Side-chain substitutions in a minibinder against UDP-glucose 4-epimerase

The target is UDP-glucose 4-epimerase from Burkholderiaceae.

Target sequence: MNLSGRVNEGNGNWSVTAKTHEAEGGFICQINVTARNLHGDFTHEFKDSHIFIAEQDAVLHGLREGMIWIDLEISRTIRV

Starting binder: HNITIMDLKELAFKGLQEFIEEYKEELKKLEPGEIPGTKTAIVEKNGKKIKLVLELIVRKTTVAVILTAYDENGNIIFKIEFYAPKPQ

This is the structural model for those sequences.
Amino acid sequence: MNLSGRVNEGNGNWSVTAKTHEAEGGFICQINVTARNLHGDFTHEFKDSHIFIAEQDAVLHGLREGMIWIDLEISRTIRV
Amino acid sequence: HNITIMDLKELAFKGLQEFIEEYKEELKKLEPGEIPGTKTAIVEKNGKKIKLVLELIVRKTTVAVILTAYDENGNIIFKIEFYAPKPQ
């Protein structure tokens, strides 16, 4: 059984999707971030290395990590 | 100050996590009927009021847990959706 989650910013400026995958006796999360900044739209995908026993913990972690990532990206005034 | 953006996200995730922990056993054994319904909480941070609305939507094959954060004007700041197929 696979869980998924999504966070949508109210004005459509960004979204985060997290989906679980089975791995080594637990679950890991695949994270997808889509965002709009001063230079246009972008998508970033990554996989978190944490392995969780409870699948819901993997999803929540993935959503939180995605939101942290996008928050850091947006708070930069100049994209490096 | 930009601390409100990160604090709002953390408060929303904390609330969602507490809700899932409270209903952890029900989430493992989901039923077609809706049980927890909707919860509403108002959180104040730095003089701002944020309304958090948590919805549990139980259908025959899926369950959704949806948390929506509204600002003081009723605009959606963000929405968190958590989807699961119903377990056997």

All structures and binding effects described here are computed predictions, not experimental measurements.

Design 1. The starting binder, the first incumbent, takes two substitutions: isoleucine 5 to arginine in helix 1 and isoleucine 80 to serine in strand 4. Its predicted engagement with the target fades. Neither version can be placed reliably on the target. Losing hydrophobic side chains may be the cause, but the two effects cannot be separated.

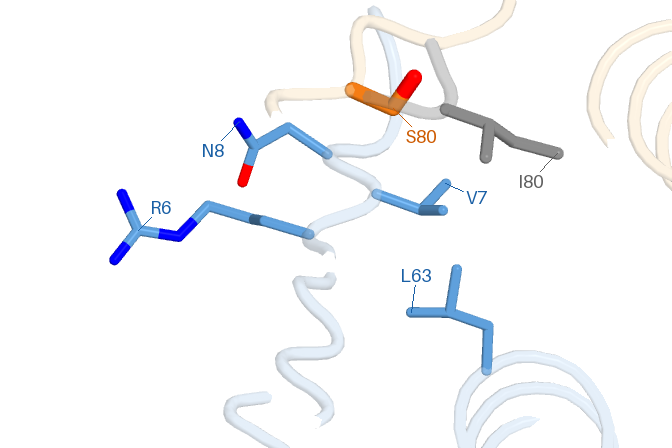
Isoleucine 80 to serine, with the old side chain gray, the new one orange, and target Arg6, Val7, Asn8 and Leu63 blue. Here and below, any dashes link polar atoms that lie close in one sampled model; the text counts only contacts that most of the models share.

Design 2. Compared with the incumbent, the binder carrying isoleucine 80 to asparagine shows a loss of predicted affinity. Its placement is again uncertain, but this lone substitution suggests that position 80 prefers a hydrophobic side chain to a polar amide.

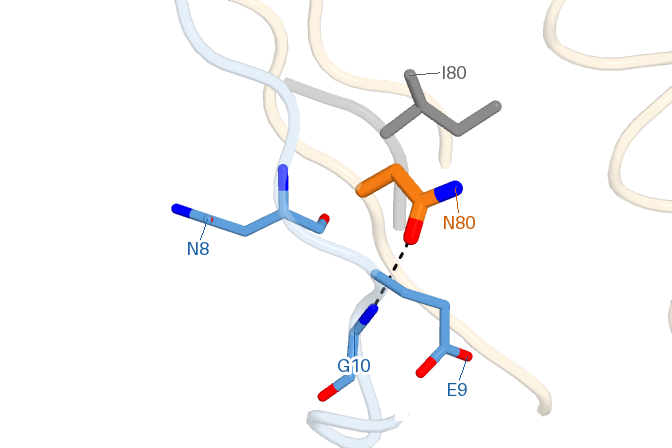
Isoleucine 80 to asparagine near target Asn8, Glu9 and Gly10, with the old binder overlaid on the new pose.

Design 3. Engineered into the incumbent, glutamate 21 to leucine in helix 1 and proline 85 to isoleucine in strand 4 leave modelled binding about the same. No dependable binding geometry emerges to explain this, and neither substitution is kept.

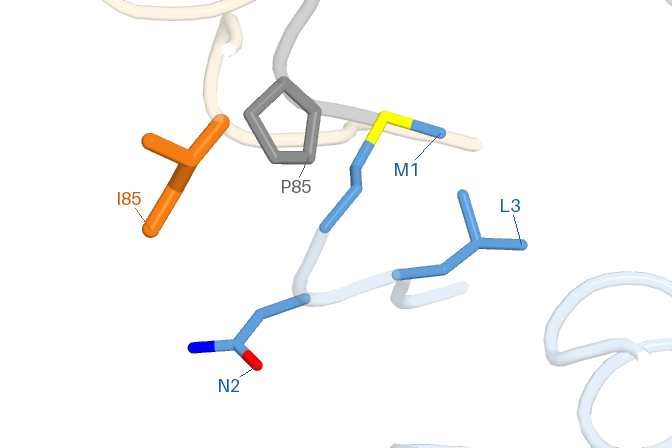
Proline 85 to isoleucine, with target Met1, Asn2 and Leu3.

Design 4. With phenylalanine 78 to leucine and isoleucine 80 to glycine, both in strand 4, computed binding strength is lower than the incumbent's. The contacts remain unresolved. The result fits a need for hydrophobic bulk at position 80, although Leu78 may also contribute.

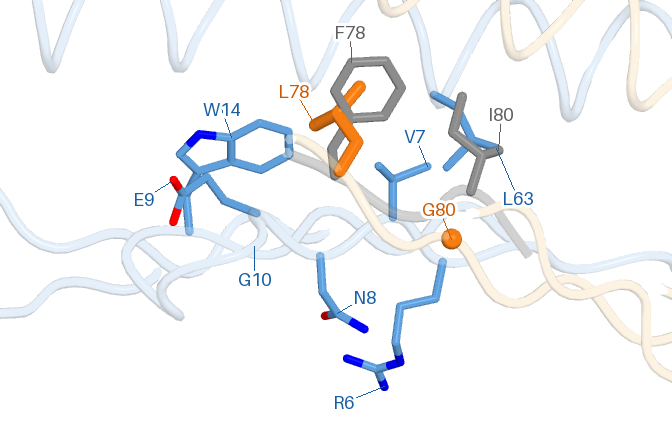
Phenylalanine 78 to leucine and isoleucine 80 to glycine, with target Arg6 through Gly10, Trp14 and Leu63.

Design 5. Leucine 16 to glycine in helix 1 accompanies proline 85 to glutamate in strand 4, and engagement is expected to weaken. There is no trustworthy complex to consult. Glycine may destabilize the helix, but its effect is not isolated.

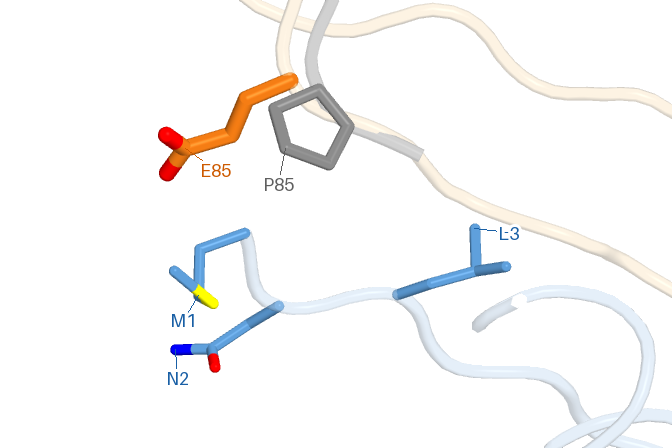
Proline 85 to glutamate, with target Met1, Asn2 and Leu3.

Design 6. Relative to the incumbent, the binder carrying phenylalanine 78 to valine and tyrosine 83 to glutamate gains predicted affinity. The model now settles on a defined arrangement, with strand 4 alongside a target strand. Binder Val78 grazes target Val7, Asn8 and Gly10, while binder Glu83 forms a backbone hydrogen bond with target Ser4. Valine's preference for strands may help this pairing, though either substitution could be responsible. Both are carried forward.

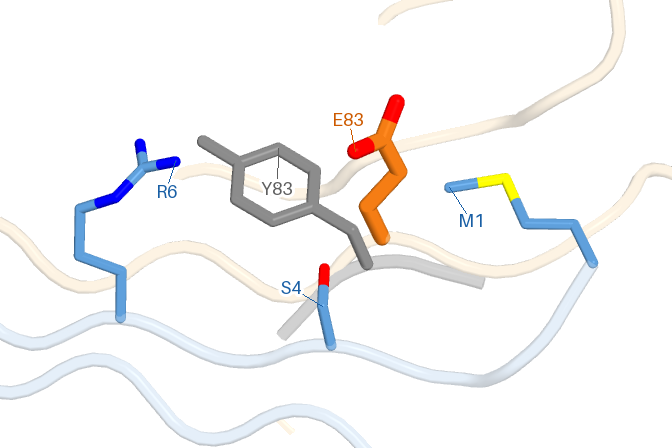
Tyrosine 83 to glutamate, with target Met1, Ser4 and Arg6.

Design 7. Introduced into the new incumbent, glutamate 81 to arginine and alanine 84 to serine sharply loosen predicted binding. Beforehand, binder Glu81 pairs through its backbone with target Arg6, and binder Ala84 brushes target Leu3. Afterward, the binder has no reliable placement. Repulsion between the two arginines is plausible, but the serine may share the blame.

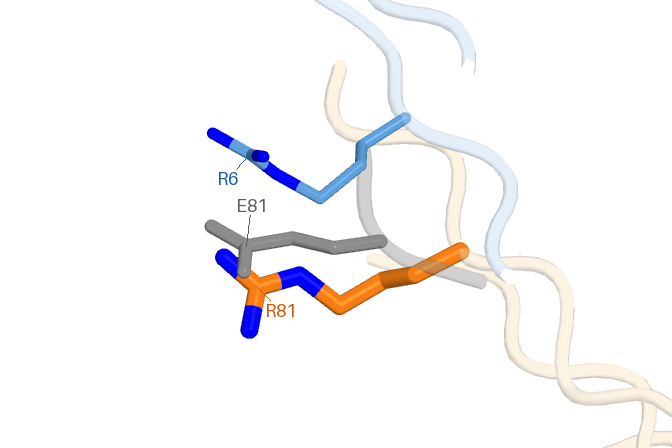
Glutamate 81 to arginine, with target Arg6.

Design 8. For isoleucine 77 to valine with lysine 79 to glutamine, modelled binding strength exceeds the incumbent's. These strand 4 positions retain their backbone hydrogen bonds to target Gly10 and Asn8, respectively, while binder Lys9 comes to rest against target Val7. The unchanged local contacts do not explain the gain. This design becomes the incumbent.

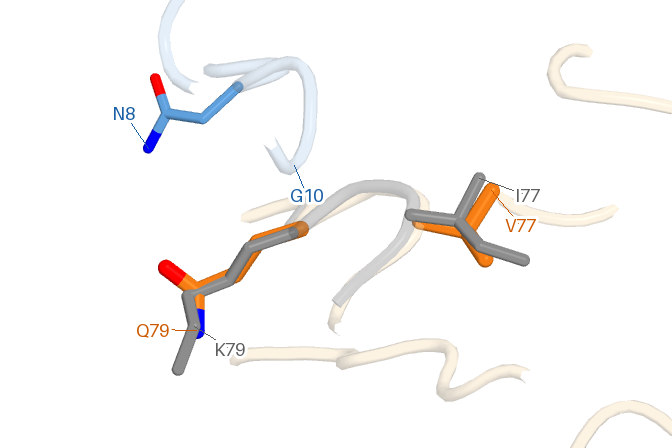
Lysine 79 to glutamine and isoleucine 77 to valine, with target Asn8 and Gly10.

Design 9. With lysine 9 to valine in helix 1, predicted engagement intensifies greatly. The lysine lies against target Val7 and Leu63, whereas valine only skims those residues, Leu60 and Met67. Nearby, binder Met6 gains contact with target Met67, and binder Glu10 forms a salt bridge with target Arg64. Removing a long, charged side chain from a hydrophobic patch probably spares the cost of burying charge and lets the helix seat better. Val9 joins the incumbent.

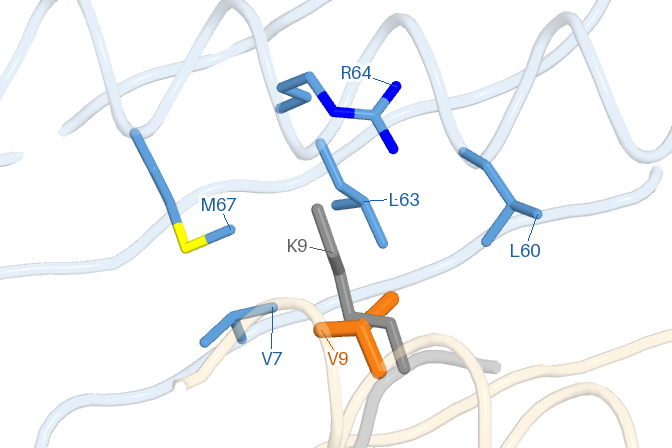
Lysine 9 to valine, with target Val7, Leu60, Leu63, Arg64 and Met67.

Design 10. Against the incumbent, the binder carrying isoleucine 5 to leucine and leucine 16 to methionine shows essentially unchanged computed affinity. Binder Leu5 keeps the isoleucine's contacts with target Trp14 and Met67 and adds Val7, while either residue at position 16 just reaches target Leu3. Binder Met6 trades target Met67 for Leu60. These helix substitutions appear to rearrange hydrophobic contact without improving it, and neither is retained.

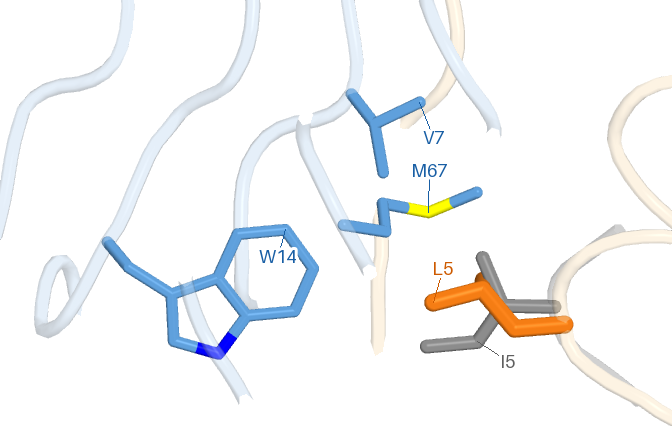
Isoleucine 5 to leucine, with target Val7, Trp14 and Met67.

Design 11. Built into the incumbent, valine 77 to leucine and valine 78 to alanine preserve predicted binding. Position 77 keeps its backbone bond to target Gly10. Binder Ala78 loses the valine's faint contact with target Val7, and binder Ile76 no longer rests on target Gly10. Both lost contacts seem dispensable, and the incumbent stands.

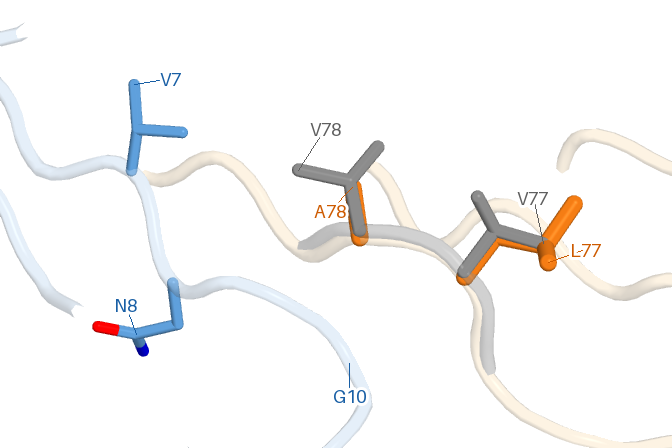
Valine 77 to leucine and valine 78 to alanine, with target Val7, Asn8 and Gly10.

Design 12. Expected binding strength for isoleucine 76 to glutamate with glutamate 83 to valine is level with the incumbent's. Loop position 76 still lies against target Gly10, position 83 still bonds to the backbone of target Ser4, and binder Met6 adds contact with target Leu60. Neither retained interaction appears sensitive to charge. The substitutions are not kept.

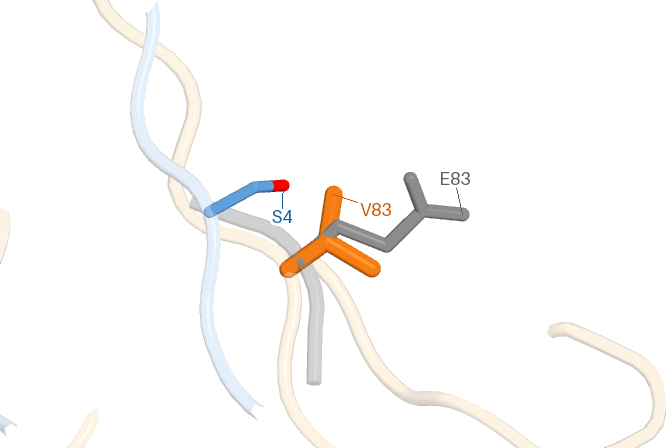
Glutamate 83 to valine, with target Ser4.

Design 13. With valine 78 to isoleucine, modelled engagement remains steady. Valine's glancing contacts give way to fuller packing against target Val7, Asn8 and Trp14. Extra contact here evidently adds little, and Val78 stays.

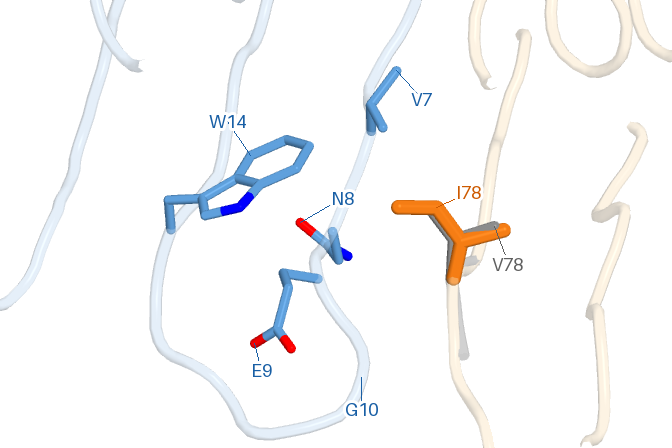
Valine 78 to isoleucine, with target Val7 through Gly10 and Trp14.

Design 14. Compared with the incumbent, the binder carrying glutamine 79 to arginine and glutamate 83 to tyrosine shows no clear change in predicted affinity. Both backbone pairings persist. Binder Arg79 and Glu81 each add a hydrogen bond to target Asn8, and binder Met6 and Phe13 reach target Leu60, without evident benefit. Tolerance of the original tyrosine hints that position 78 matters more in design 6, though the background differs. The incumbent remains.

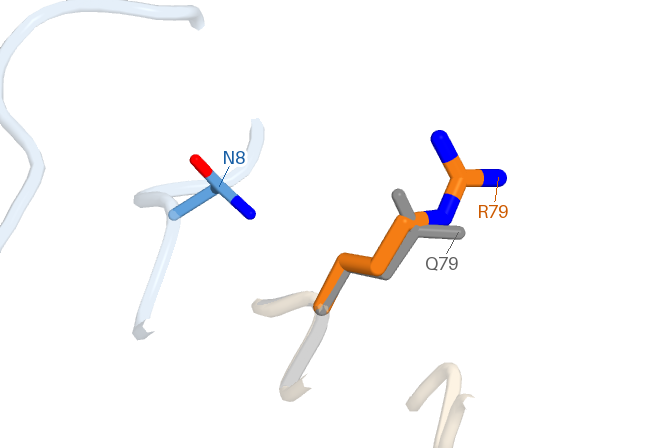
Glutamine 79 to arginine, with target Asn8.

Design 15. Placed in the incumbent, phenylalanine 13 to leucine and glutamate 83 to aspartate maintain computed binding. Helix position 13 keeps target Gln56 and exchanges Leu3 for Leu60, while position 83 holds its backbone bond to target Ser4. Target Leu60 also gains binder Glu10 as a neighbor and loses binder Phe82. These shifts may cancel, and neither substitution is adopted.

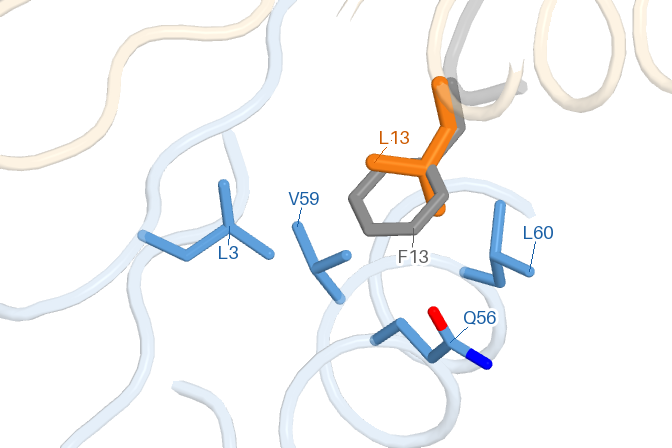
Phenylalanine 13 to leucine, with target Leu3, Gln56, Val59 and Leu60.

Design 16. For glutamate 83 to valine alone, predicted binding strength roughly matches the incumbent's. The hydrogen bond to target Ser4 survives. It uses only backbone atoms, which probably explains why such different side chains serve here. Glu83 stays.

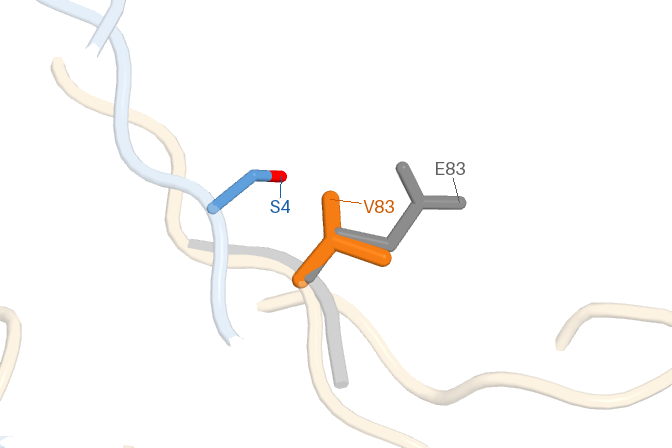
Glutamate 83 to valine beside target Ser4.

Design 17. With glutamate 81 to aspartate and proline 85 to serine, predicted engagement fades. Binder Asp81 keeps the backbone bond to target Arg6 and adds a salt bridge to it. Binder Ser85 grazes target Met1 as well as Asn2, the proline's light contact. The contacts do not explain the loss; aspartate's poor strand propensity or the loss of proline's rigidity might. Both substitutions are dropped.

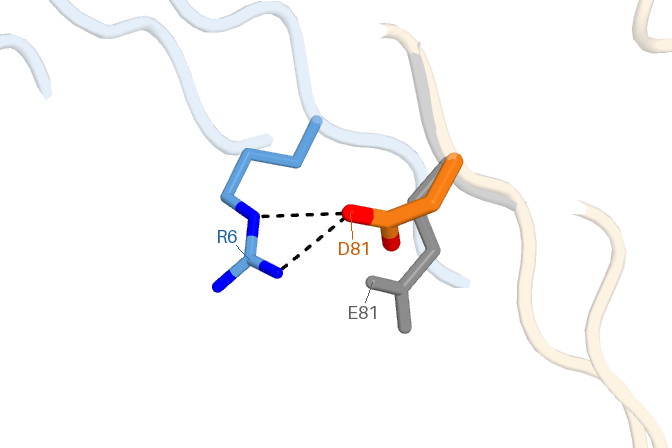
Glutamate 81 to aspartate, with target Arg6.

The best overall is design 9, predicted to bind far more strongly than the starting binder. It carries lysine 9 to valine, isoleucine 77 to valine, phenylalanine 78 to valine, lysine 79 to glutamine and tyrosine 83 to glutamate.

Final binder: HNITIMDLVELAFKGLQEFIEEYKEELKKLEPGEIPGTKTAIVEKNGKKIKLVLELIVRKTTVAVILTAYDENGNIVVQIEFEAPKPQ

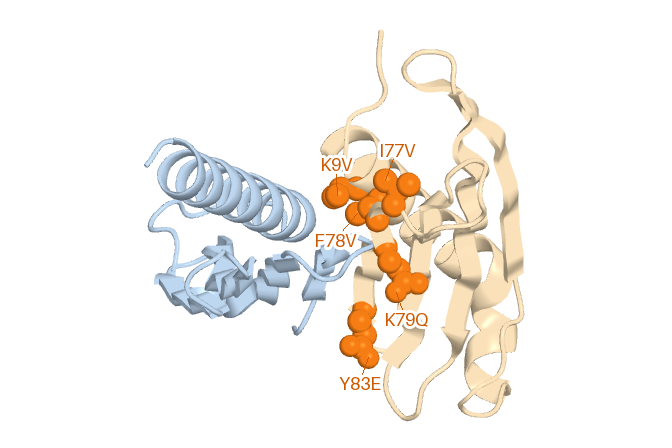
The final complex, with the target pale blue, the binder pale orange and side chains that differ from the start as orange spheres.

The predictions favor a binder that pairs with the target's strand and covers the adjoining hydrophobic surface. Binder positions 77, 79, 81 and 83 make backbone hydrogen bonds to target Gly10, Asn8, Arg6 and Ser4, respectively. Between them, binder Ile80 covers target Val7, and binder Phe82, never varied, meets target Gly5, Val59, Leu60 and Leu63. Position 78 accepts alanine, valine or isoleucine, and position 83 is broadly tolerant.

On helix 1, the predictions favor a small nonpolar residue at position 9. Hydrophobic side chains at position 5 meet target Trp14 and Met67, at 6 target Arg64 and Met67, and at 13 target Leu3 and Gln56, while binder Glu10 complements target Arg64. The models argue against lysine at 9 and polar residues or glycine at 80. Less certainly, because the substitutions come in pairs, they disfavor glycine at 16 and arginine or aspartate at 81. An added contact alone is no assurance of stronger predicted binding.